Q: What chemical problem does this site pose for a binder?

A: The target, a WGR domain-containing protein from Burkholderiaceae, presents strands and loops where exposed aromatic and aliphatic side chains lie among charged and polar ones. A binder has to cover the greasy parts while giving the polar groups partners to replace water. The structures and effects described here come from a structural model and, though likely, are unverified by experiment.

Q: The target sequence is: MIAVPPIDLKQGHVARWESTTRFYELRLFRDFFGSPVALRSWGQKDGTRIRTLQTILEADHECAPLFRLVIKRMRGRPYTLCKIC

The starting design, a 94-residue minibinder, is: SKKALKVLEAIAKEFSGLEPIESENSKGDYRASLVAIDGDKLLRITIKSVDPNKPPVVAIGLINGSSSKKLKSLFAEAKKWLEENAKSLGIELQ

Predicted structure:
Amino acid sequence: MIAVPPIDLKQGHVARWESTTRFYELRLFRDFFGSPVALRSWGQKDGTRIRTLQTILEADHECAPLFRLVIKRMRGRPYTLCKIC
Amino acid sequence: SKKALKVLEAIAKEFSGLEPIESENSKGDYRASLVAIDGDKLLRITIKSVDPNKPPVVAIGLINGSSSKKLKSLFAEAKKWLEENAKSLGIELQ
């Protein structure tokens, strides 16, 4: 079972999952306007068909639940966790 | 915000390596962003527009990008361009 690291928006977080040809990546960081931001990117590892969605969160406490949700969703998919920090 | 979108378009035209991204949950605090990605490293430009009677505020920064020569070069070029064109674009650079 993968645990969410303690949230540190100053340092930021990256979690990355890969299949043979595709990736899914979550970044959490504090933007330069002070908001917590979740950045989710997915697509082909060769750089094609990449989509990126940013979510501007309203409060820091929203970060850990979002991170847990992504981990839960990726657990049921044929992806390997390659990085979590 | 029509003004923020025009600024975003001008930056994207000038720097083909910066791509607009989708945003959600921008309630009354409109934010539009461009990103350049190099692996797990990221250059992000964000345009924030809250009051339509005030200039949009633009911030540029590297996220986990200190070791990427490509992103550091693009950052320096884009930051210089924004500094030189802030008045003509009608923006406040943060």
């Amino acid at each position: 079972m993968i645990a969410v690291p303690p949230i540190d928006l100053k340092q930021g977080h990256v979690a990355r999952w890969e299949s043979t040809t595709r990736f899914y990546e979550l970044r959490l960081f504090r933007d330069f306007f002070g908001s917590p931001v979740a950045l989710r990117s997915w697509g082909q590892k060769d750089g094609t068909r990449i989509r990126t969605l940013q979510t501007i969160l309203e409060a820091d406490h929203e970060c850990a639940p979002l991170f847990r949700l992504v981990i839960k969703r990726m657990r049921g998919r044929p992806y390997t966790l390659c990085k979590i920090c | 915000s029509k003004k923020a979108l025009k600024v975003l378009e001008a930056i994207a035209k000038e720097f083909s390596g910066l791509e607009p991204i989708e945003s959600e949950n921008s309630k009354g605090d409109y934010r539009a962003s461009l990103v350049a990605i190099d692996g797990d490293k990221l250059l992000r430009i964000t345009i924030k527009s809250v009051d339509p009677n005030k200039p949009p505020v633009v911030a540029i920064g590297l996220i986990n990008g200190s070791s990427s020569k490509k992103l550091k070069s693009l950052f320096a070029e884009a930051k210089k361009w924004l500094e030189e064109n802030a008045k003509s674009l009608g923006i406040e650079l943060q």

How does the binder sit?

A: A binder loop around residues 21 to 25 runs along the target strand carrying Gln54. The binder's sheet faces target Phe29, Phe32 and Phe33, and its turn at Gly39 and Asp40 meets target Arg27. Each variant changes the binder and is compared with the reference, the best design so far.

Q: What happens with Ile21 to His, Ala32 to Leu and Leu62 to Tyr?

A: Predicted affinity decreases. His21 keeps isoleucine's contacts with target Thr52 and Gln54 and adds a hydrogen bond to Thr52, but neighboring Glu22 loses its backbone bond to Thr52 and its salt bridge with target Arg51. The other changes offer little contact, so a disturbed loop may be the cost.

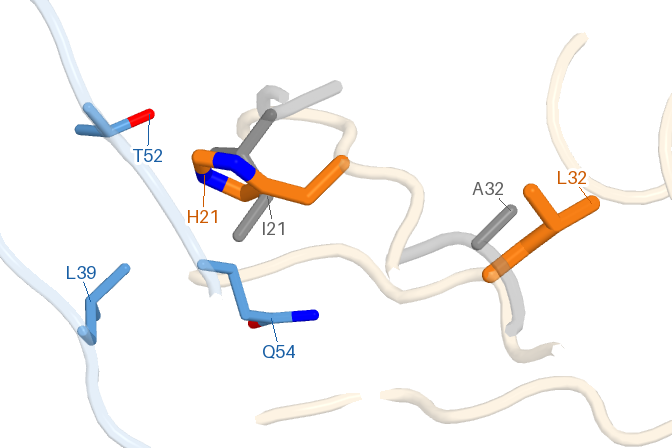
Ile21 to His and Ala32 to Leu near target Leu39, Thr52 and Gln54, with old side chains gray, new ones orange and target residues blue. Here and below, any dashes link polar atoms that lie close in one sampled model; some don't hold up in repeat predictions, and the text doesn't count them.

Q: And Glu22 to Lys, Ile37 to Val and Val58 to Phe?

A: This is a far poorer predicted binder. Lys22 gives up the salt bridge to target Arg51 and the backbone bond to Thr52. The two strand positions hardly reach the target before or after, so they may matter through the binder's fold. The blame cannot be assigned to one change.

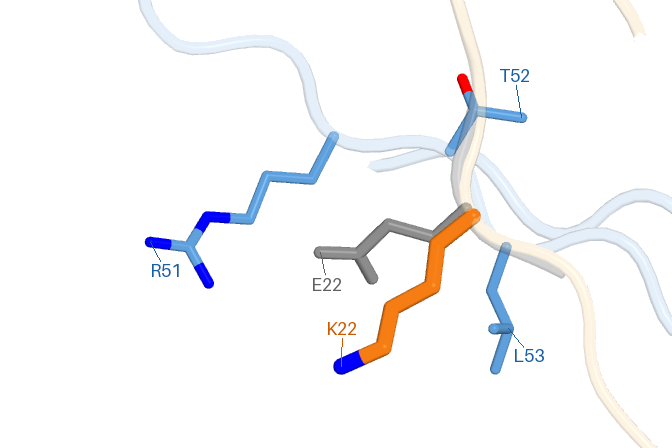
Glu22 to Lys beside target Arg51, Thr52 and Leu53.

Q: What about Ser23 to Thr with Val57 to Thr?

A: Predicted affinity holds about level. Thr23 preserves serine's hydrogen bond to target Gln54 and, with an extra methyl group, reaches Ile56. Thr57 touches target Phe33 as valine does. The starting design remains the reference.

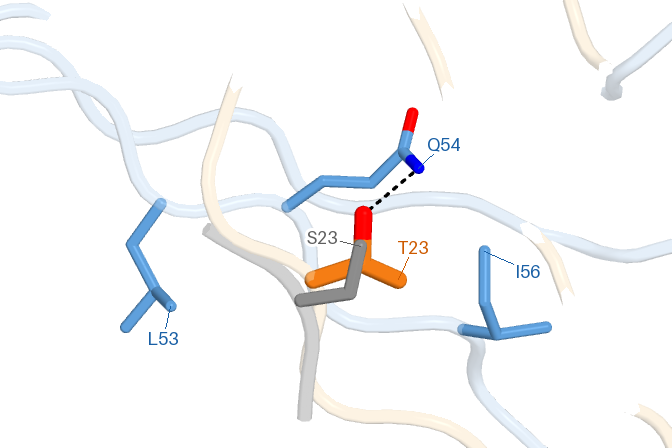
Ser23 to Thr with target Leu53, Gln54 and Ile56.

Q: Suppose Glu22 to Lys comes with Arg44 to His and Leu62 to Phe?

A: Predicted affinity increases, and this becomes the reference. Lys22 again lacks the Arg51 salt bridge, which is evidently dispensable. On the second strand, His44 rests against target Phe29 and hydrogen-bonds to Gln54, as arginine does. Phe62 stays peripheral, while binder Ile63 gains contact with target Phe32. A compact, largely neutral histidine may suit this partly greasy spot, but its effect is not isolated.

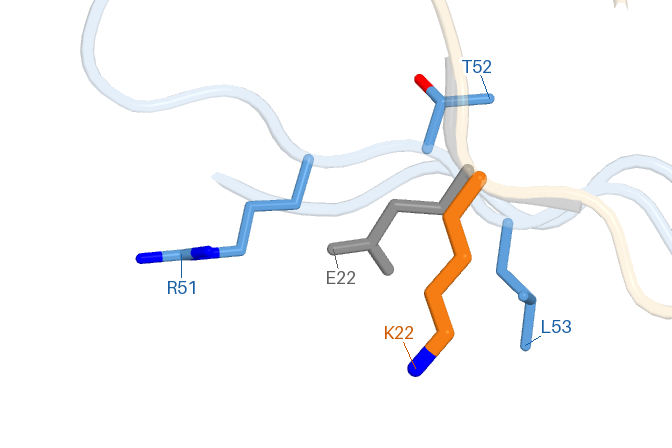
Glu22 to Lys near target Arg51, Thr52 and Leu53.

Q: How do Ile63 to Phe and Asn64 to Glu fare?

A: They make a poorer predicted binder. Ile63, on the third strand, touches both target Phe29 and Phe32, whereas the rigid phenylalanine ring meets only Phe29. Glu64, whose side chain cannot donate a hydrogen bond, loses asparagine's bond to the backbone of target Gln11.

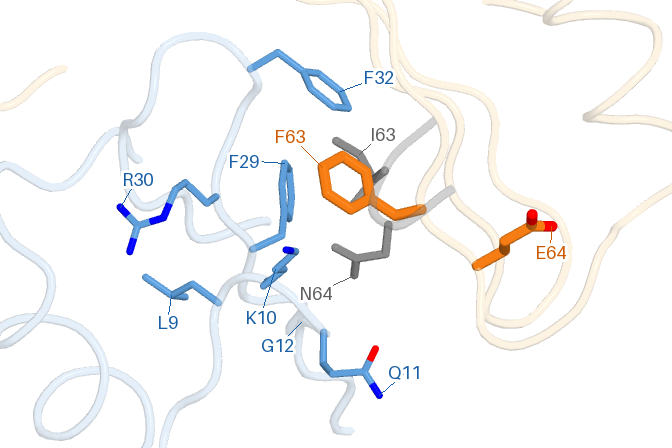
Ile63 to Phe and Asn64 to Glu near target Gln11, Phe29 and Phe32.

Q: What if Ser23 to Thr is paired with Ser26 to Lys?

A: The pair gives a better predicted binder and is carried forward. Thr23 adds nonpolar contact with target Gln54 and Ile56. Lys26 reaches Ile56 as well as serine's partner Glu58, bringing positive charge near that acid. Since Thr23 appears earlier in a neutral variant, lysine is the likelier contributor.

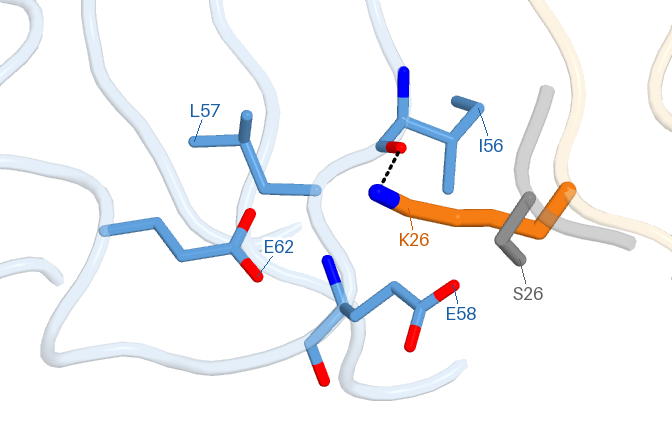
Ser26 to Lys with target Ile56, Leu57, Glu58 and Glu62.

Q: Next, Thr23 to Val, Lys26 to Arg and Lys48 to Gln?

A: Predicted affinity decreases sharply. Valine matches threonine's shape but has no hydroxyl, and the hydrogen bond to target Gln54 disappears. Arg26 adds bonds to target Ser35 and the Leu57 backbone, and Gln48 still touches Phe33. The missing hydroxyl is a plausible cause, and the added bonds do not rescue the variant.

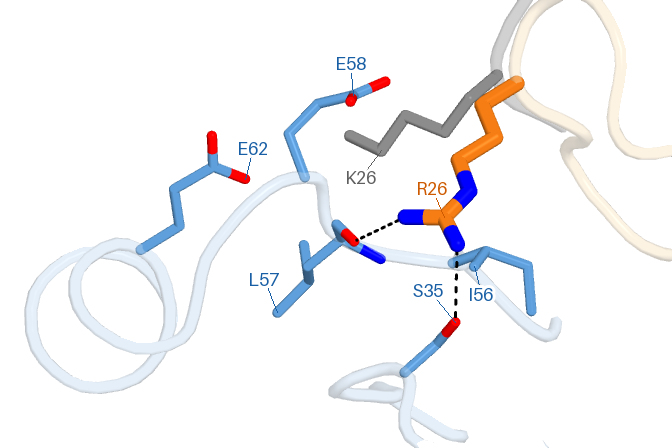
Lys26 to Arg among target Ser35, Ile56, Leu57 and Glu58.

Q: What do Leu42 to Met and Phe62 to Trp do?

A: They leave predicted affinity essentially unchanged, and the reference stays. Methionine, another flexible hydrophobe, covers target Phe29 and Leu39 from the second strand just as leucine does. Position 62 only grazes target Phe32, even with the larger ring.

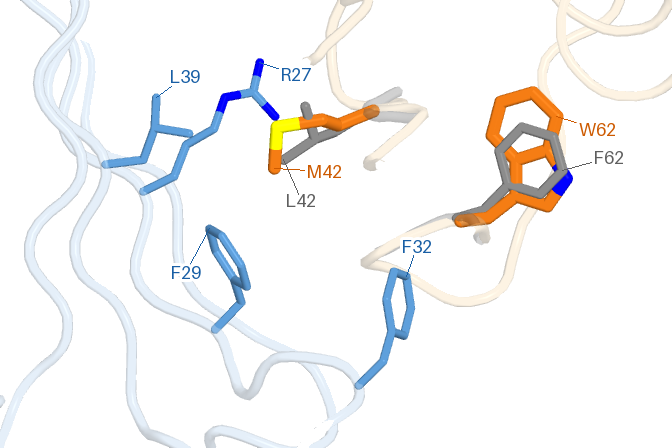
Leu42 to Met and Phe62 to Trp near target Phe29, Phe32 and Leu39.

Q: And Ile21 to Met with Asp40 to Pro?

A: The result is a poorer predicted binder. Met21 extends to target Leu39, but Pro40, while keeping the backbone bond to Arg27, loses aspartate's salt bridge with target Lys83. Binder Leu42 and His44 also leave target Phe29, perhaps because proline reshapes the turn or methionine crowds them.

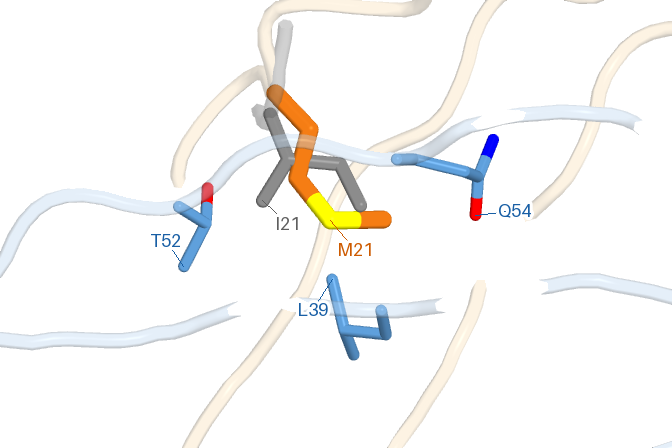
Ile21 to Met with target Leu39, Thr52 and Gln54.

Q: On the third strand, what about Ala59 to Lys, Gly61 to Ile and Ile63 to Gln?

A: There is a large decrease in predicted affinity. Lys59 adds a bond to the backbone of target Phe32, and Ile61 newly touches Phe29, Asp31 and Phe32. Yet Gln63 loses Phe32, and binder Asn64 and Gln94 lose their bonds to the target backbone. The small residues may leave room that the target's rings need, and glutamine is probably a poor cover for them.

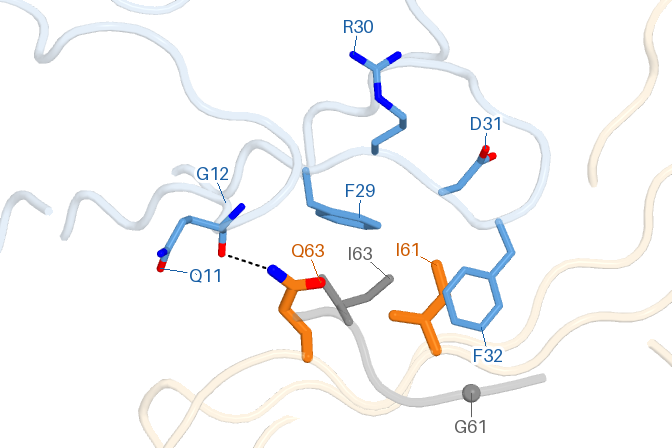
Ile63 to Gln and Gly61 to Ile beside target Phe29, Asp31 and Phe32.

Q: How about Lys22 to Glu, Asn25 to Gln and Ala59 to Val?

A: Predicted affinity is about the same, so none is kept. Either charge at 22 touches target Leu53 and bonds to Gln54 through the backbone, suggesting that the main chain matters most there. Gln25 reaches target Ile56 as Lys26 withdraws from it, and Val59 retains alanine's contacts with Phe32 and Phe33.

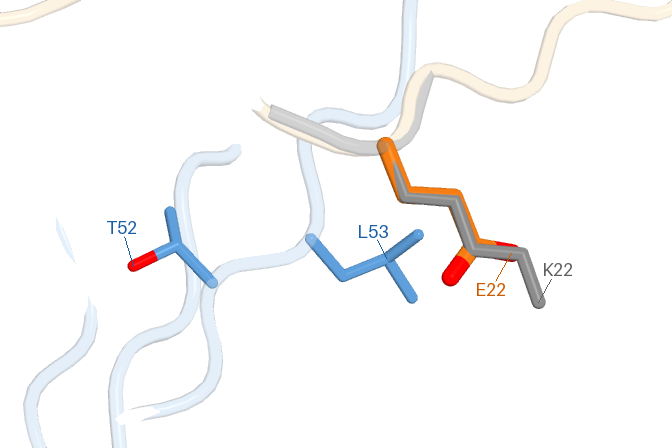
Lys22 to Glu beside target Thr52 and Leu53.

Q: What comes of Ile37 to Leu and Gly61 to Ala?

A: Predicted affinity decreases. Neither position makes much direct contact before or after. Nearby, however, binder Gly39 loses its bond to target Arg27, Leu42 leaves Phe29 and Ile63 leaves Phe32. Even modest changes of shape may shift how the sheet sits.

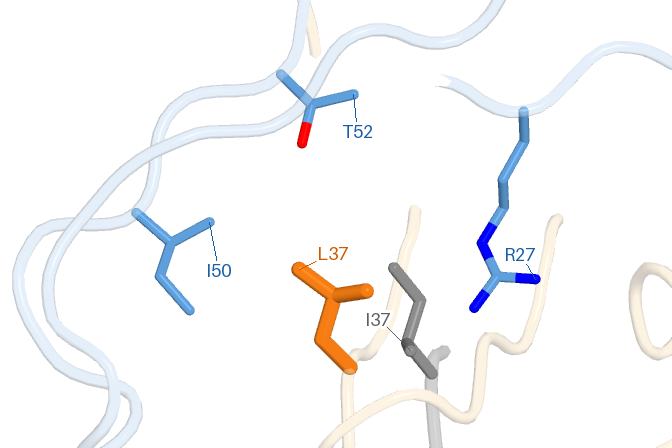
Ile37 to Leu near target Arg27, Ile50 and Thr52.

Q: And Gly39 to Glu, Leu42 to Val and Lys48 to Val?

A: This variant is a poorer predicted binder. Glu39 loses glycine's backbone bond to target Arg27, possibly because the turn needs a shape that glycine adopts easily. The shorter Val42 touches Arg27 instead of Phe29 and Leu39, while Val48 maintains contact with target Phe33.

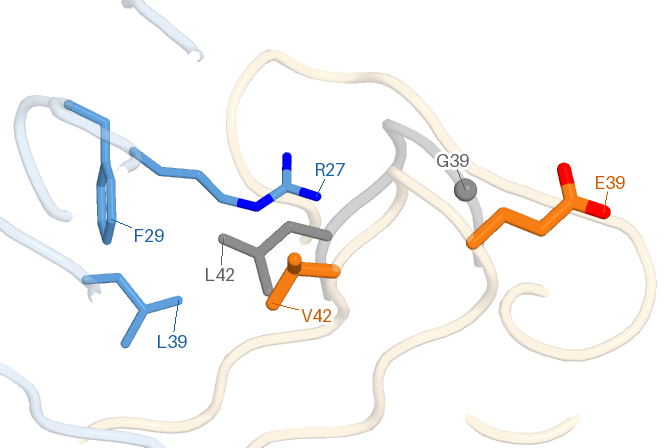
Leu42 to Val and Gly39 to Glu with target Arg27, Phe29 and Leu39.

Q: What about Ile37 to Lys and Phe62 to Leu?

A: Predicted affinity increases, making this the reference. Where isoleucine on the first strand only brushes target Arg27, lysine lies along it, forms a salt bridge with Glu25 and hydrogen-bonds to Ser41. Those partners seem to outweigh the like charge of Arg27. Binder Lys26 also gains a salt bridge with target Glu58. Leu62 remains marginal, so Lys37 is the likelier cause, though it is not tested alone.

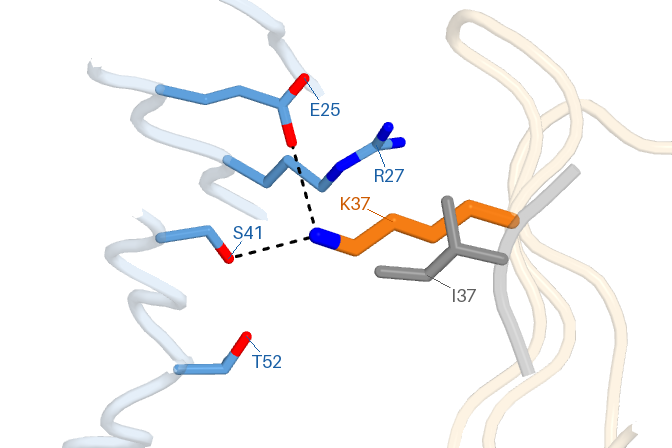
Ile37 to Lys among target Glu25, Arg27, Ser41 and Thr52.

Q: How do Asp40 to Ser and Ile63 to Glu compare?

A: They yield a much poorer predicted binder. Ser40 keeps the backbone bond to target Arg27 but loses contact with Val14. Glu63 forms a salt bridge with Arg27 and abandons Phe29 and Phe32, while binder His44 loses its bond to target Gln54. An exposed ion pair probably cannot repay uncovering two aromatic rings.

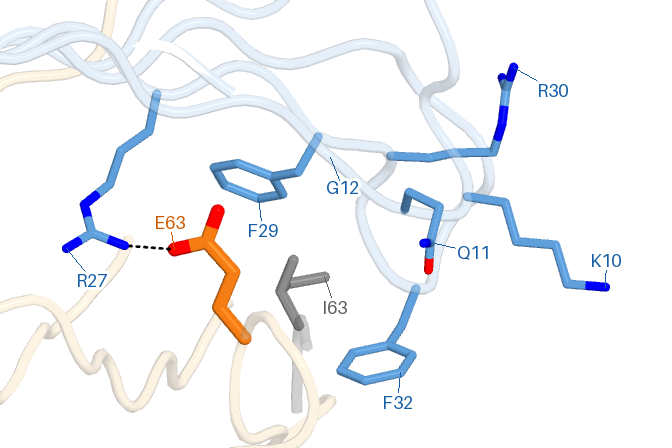
Ile63 to Glu near target Arg27, Phe29 and Phe32.

Q: And Thr23 to Leu with Val58 to Leu?

A: Predicted affinity decreases. Leu23 still touches target Gln54 and Ile56 but cannot make threonine's hydrogen bond, and binder Lys26 parts from target Glu58. Position 58 of the binder stays at the fringe. As with Val23, the inference is that the hydroxyl matters.

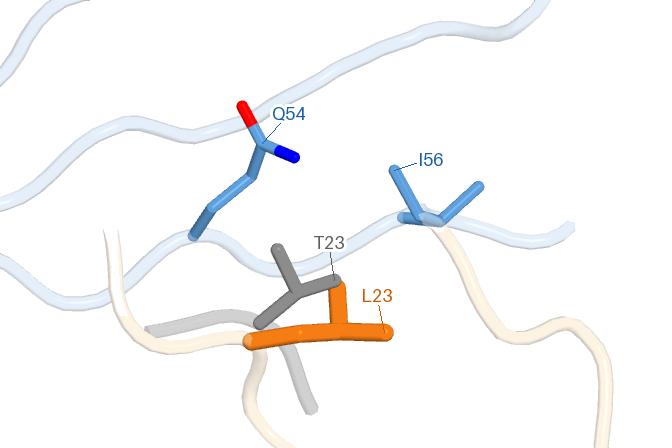
Thr23 to Leu with target Gln54 and Ile56.

Q: What happens with Lys48 to Tyr and Gln94 to Tyr?

A: The variant is a poorer predicted binder. Both tyrosines touch target Phe33, but so do the residues they replace. At the C-terminus, glutamine's hydrogen bond to the target Phe32 backbone is lost, as is binder Ala59's contact with Phe32. The rings appear to add bulk without improving the fit.

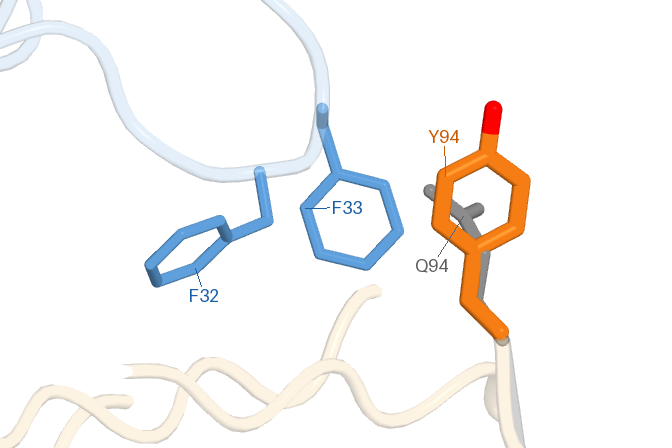
Gln94 to Tyr beside target Phe32 and Phe33.

Q: And Gly39 to Lys with Leu42 to Asp?

A: Here predicted affinity decreases. Lys39, like Glu39, loses the backbone bond to target Arg27, which points to a need for glycine rather than a charge preference. Asp42 pairs with Arg27 but leaves Phe29 and Leu39, trading hydrophobic cover for a salt bridge.

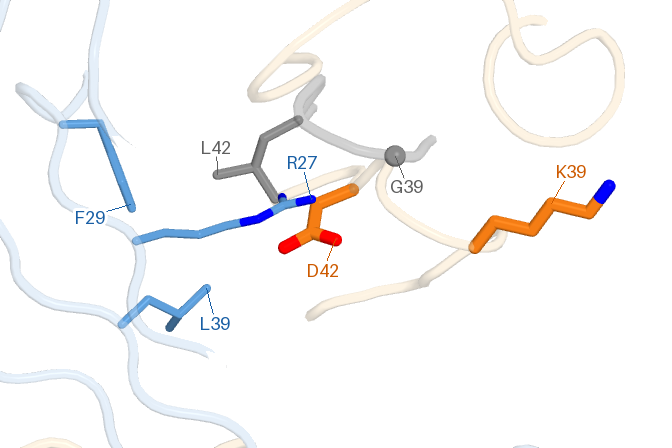
Leu42 to Asp and Gly39 to Lys with target Arg27, Phe29 and Leu39.

Q: Which design is best overall?

A: The variant that introduces Lys37 is a far better predicted binder than the start, with a confidently modelled interface. It carries Glu22 to Lys, Ser23 to Thr, Ser26 to Lys, Ile37 to Lys and Arg44 to His, with position 62 back at leucine.

Its sequence is: SKKALKVLEAIAKEFSGLEPIKTENKKGDYRASLVAKDGDKLLHITIKSVDPNKPPVVAIGLINGSSSKKLKSLFAEAKKWLEENAKSLGIELQ

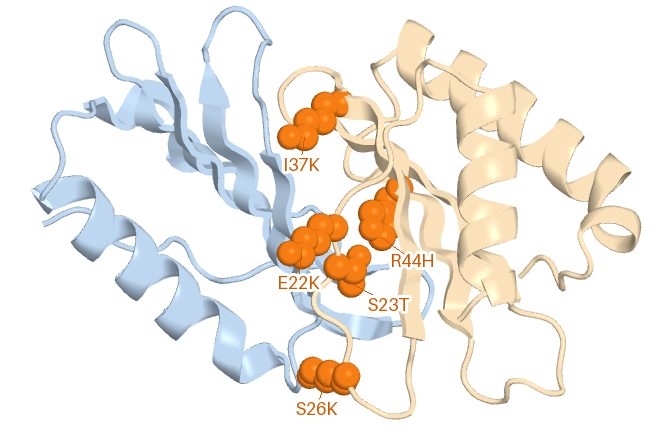
The final complex, with the target pale blue, the binder pale orange and side chains that differ from the start as orange spheres.

Q: What does this target want from a binder?

A: Along the target's Gln54 strand, the predictions favor backbone pairing from binder positions 22 and 24, a small hydroxyl side chain at 23 and a hydrogen-bonding residue such as histidine at 44. Over target Phe29, Phe32 and Leu39, they favor leucine or methionine at 42 and isoleucine at 63. Around target Phe32 and Phe33, they favor small residues at 59, glycine at 61 and glutamine at 94. At the edges, they favor lysines at 26 and 37, facing target Glu58 and Glu25, and an intact Gly39–Asp40 turn against Arg27. Position 62 and the charge at 22 seem to matter little.

Because the changes come in groups, these preferences are inferences. The predictions disfavor removing the hydroxyl at 23, crowding the aromatic patch, and replacing its hydrophobic partners with acids, even when a new salt bridge results.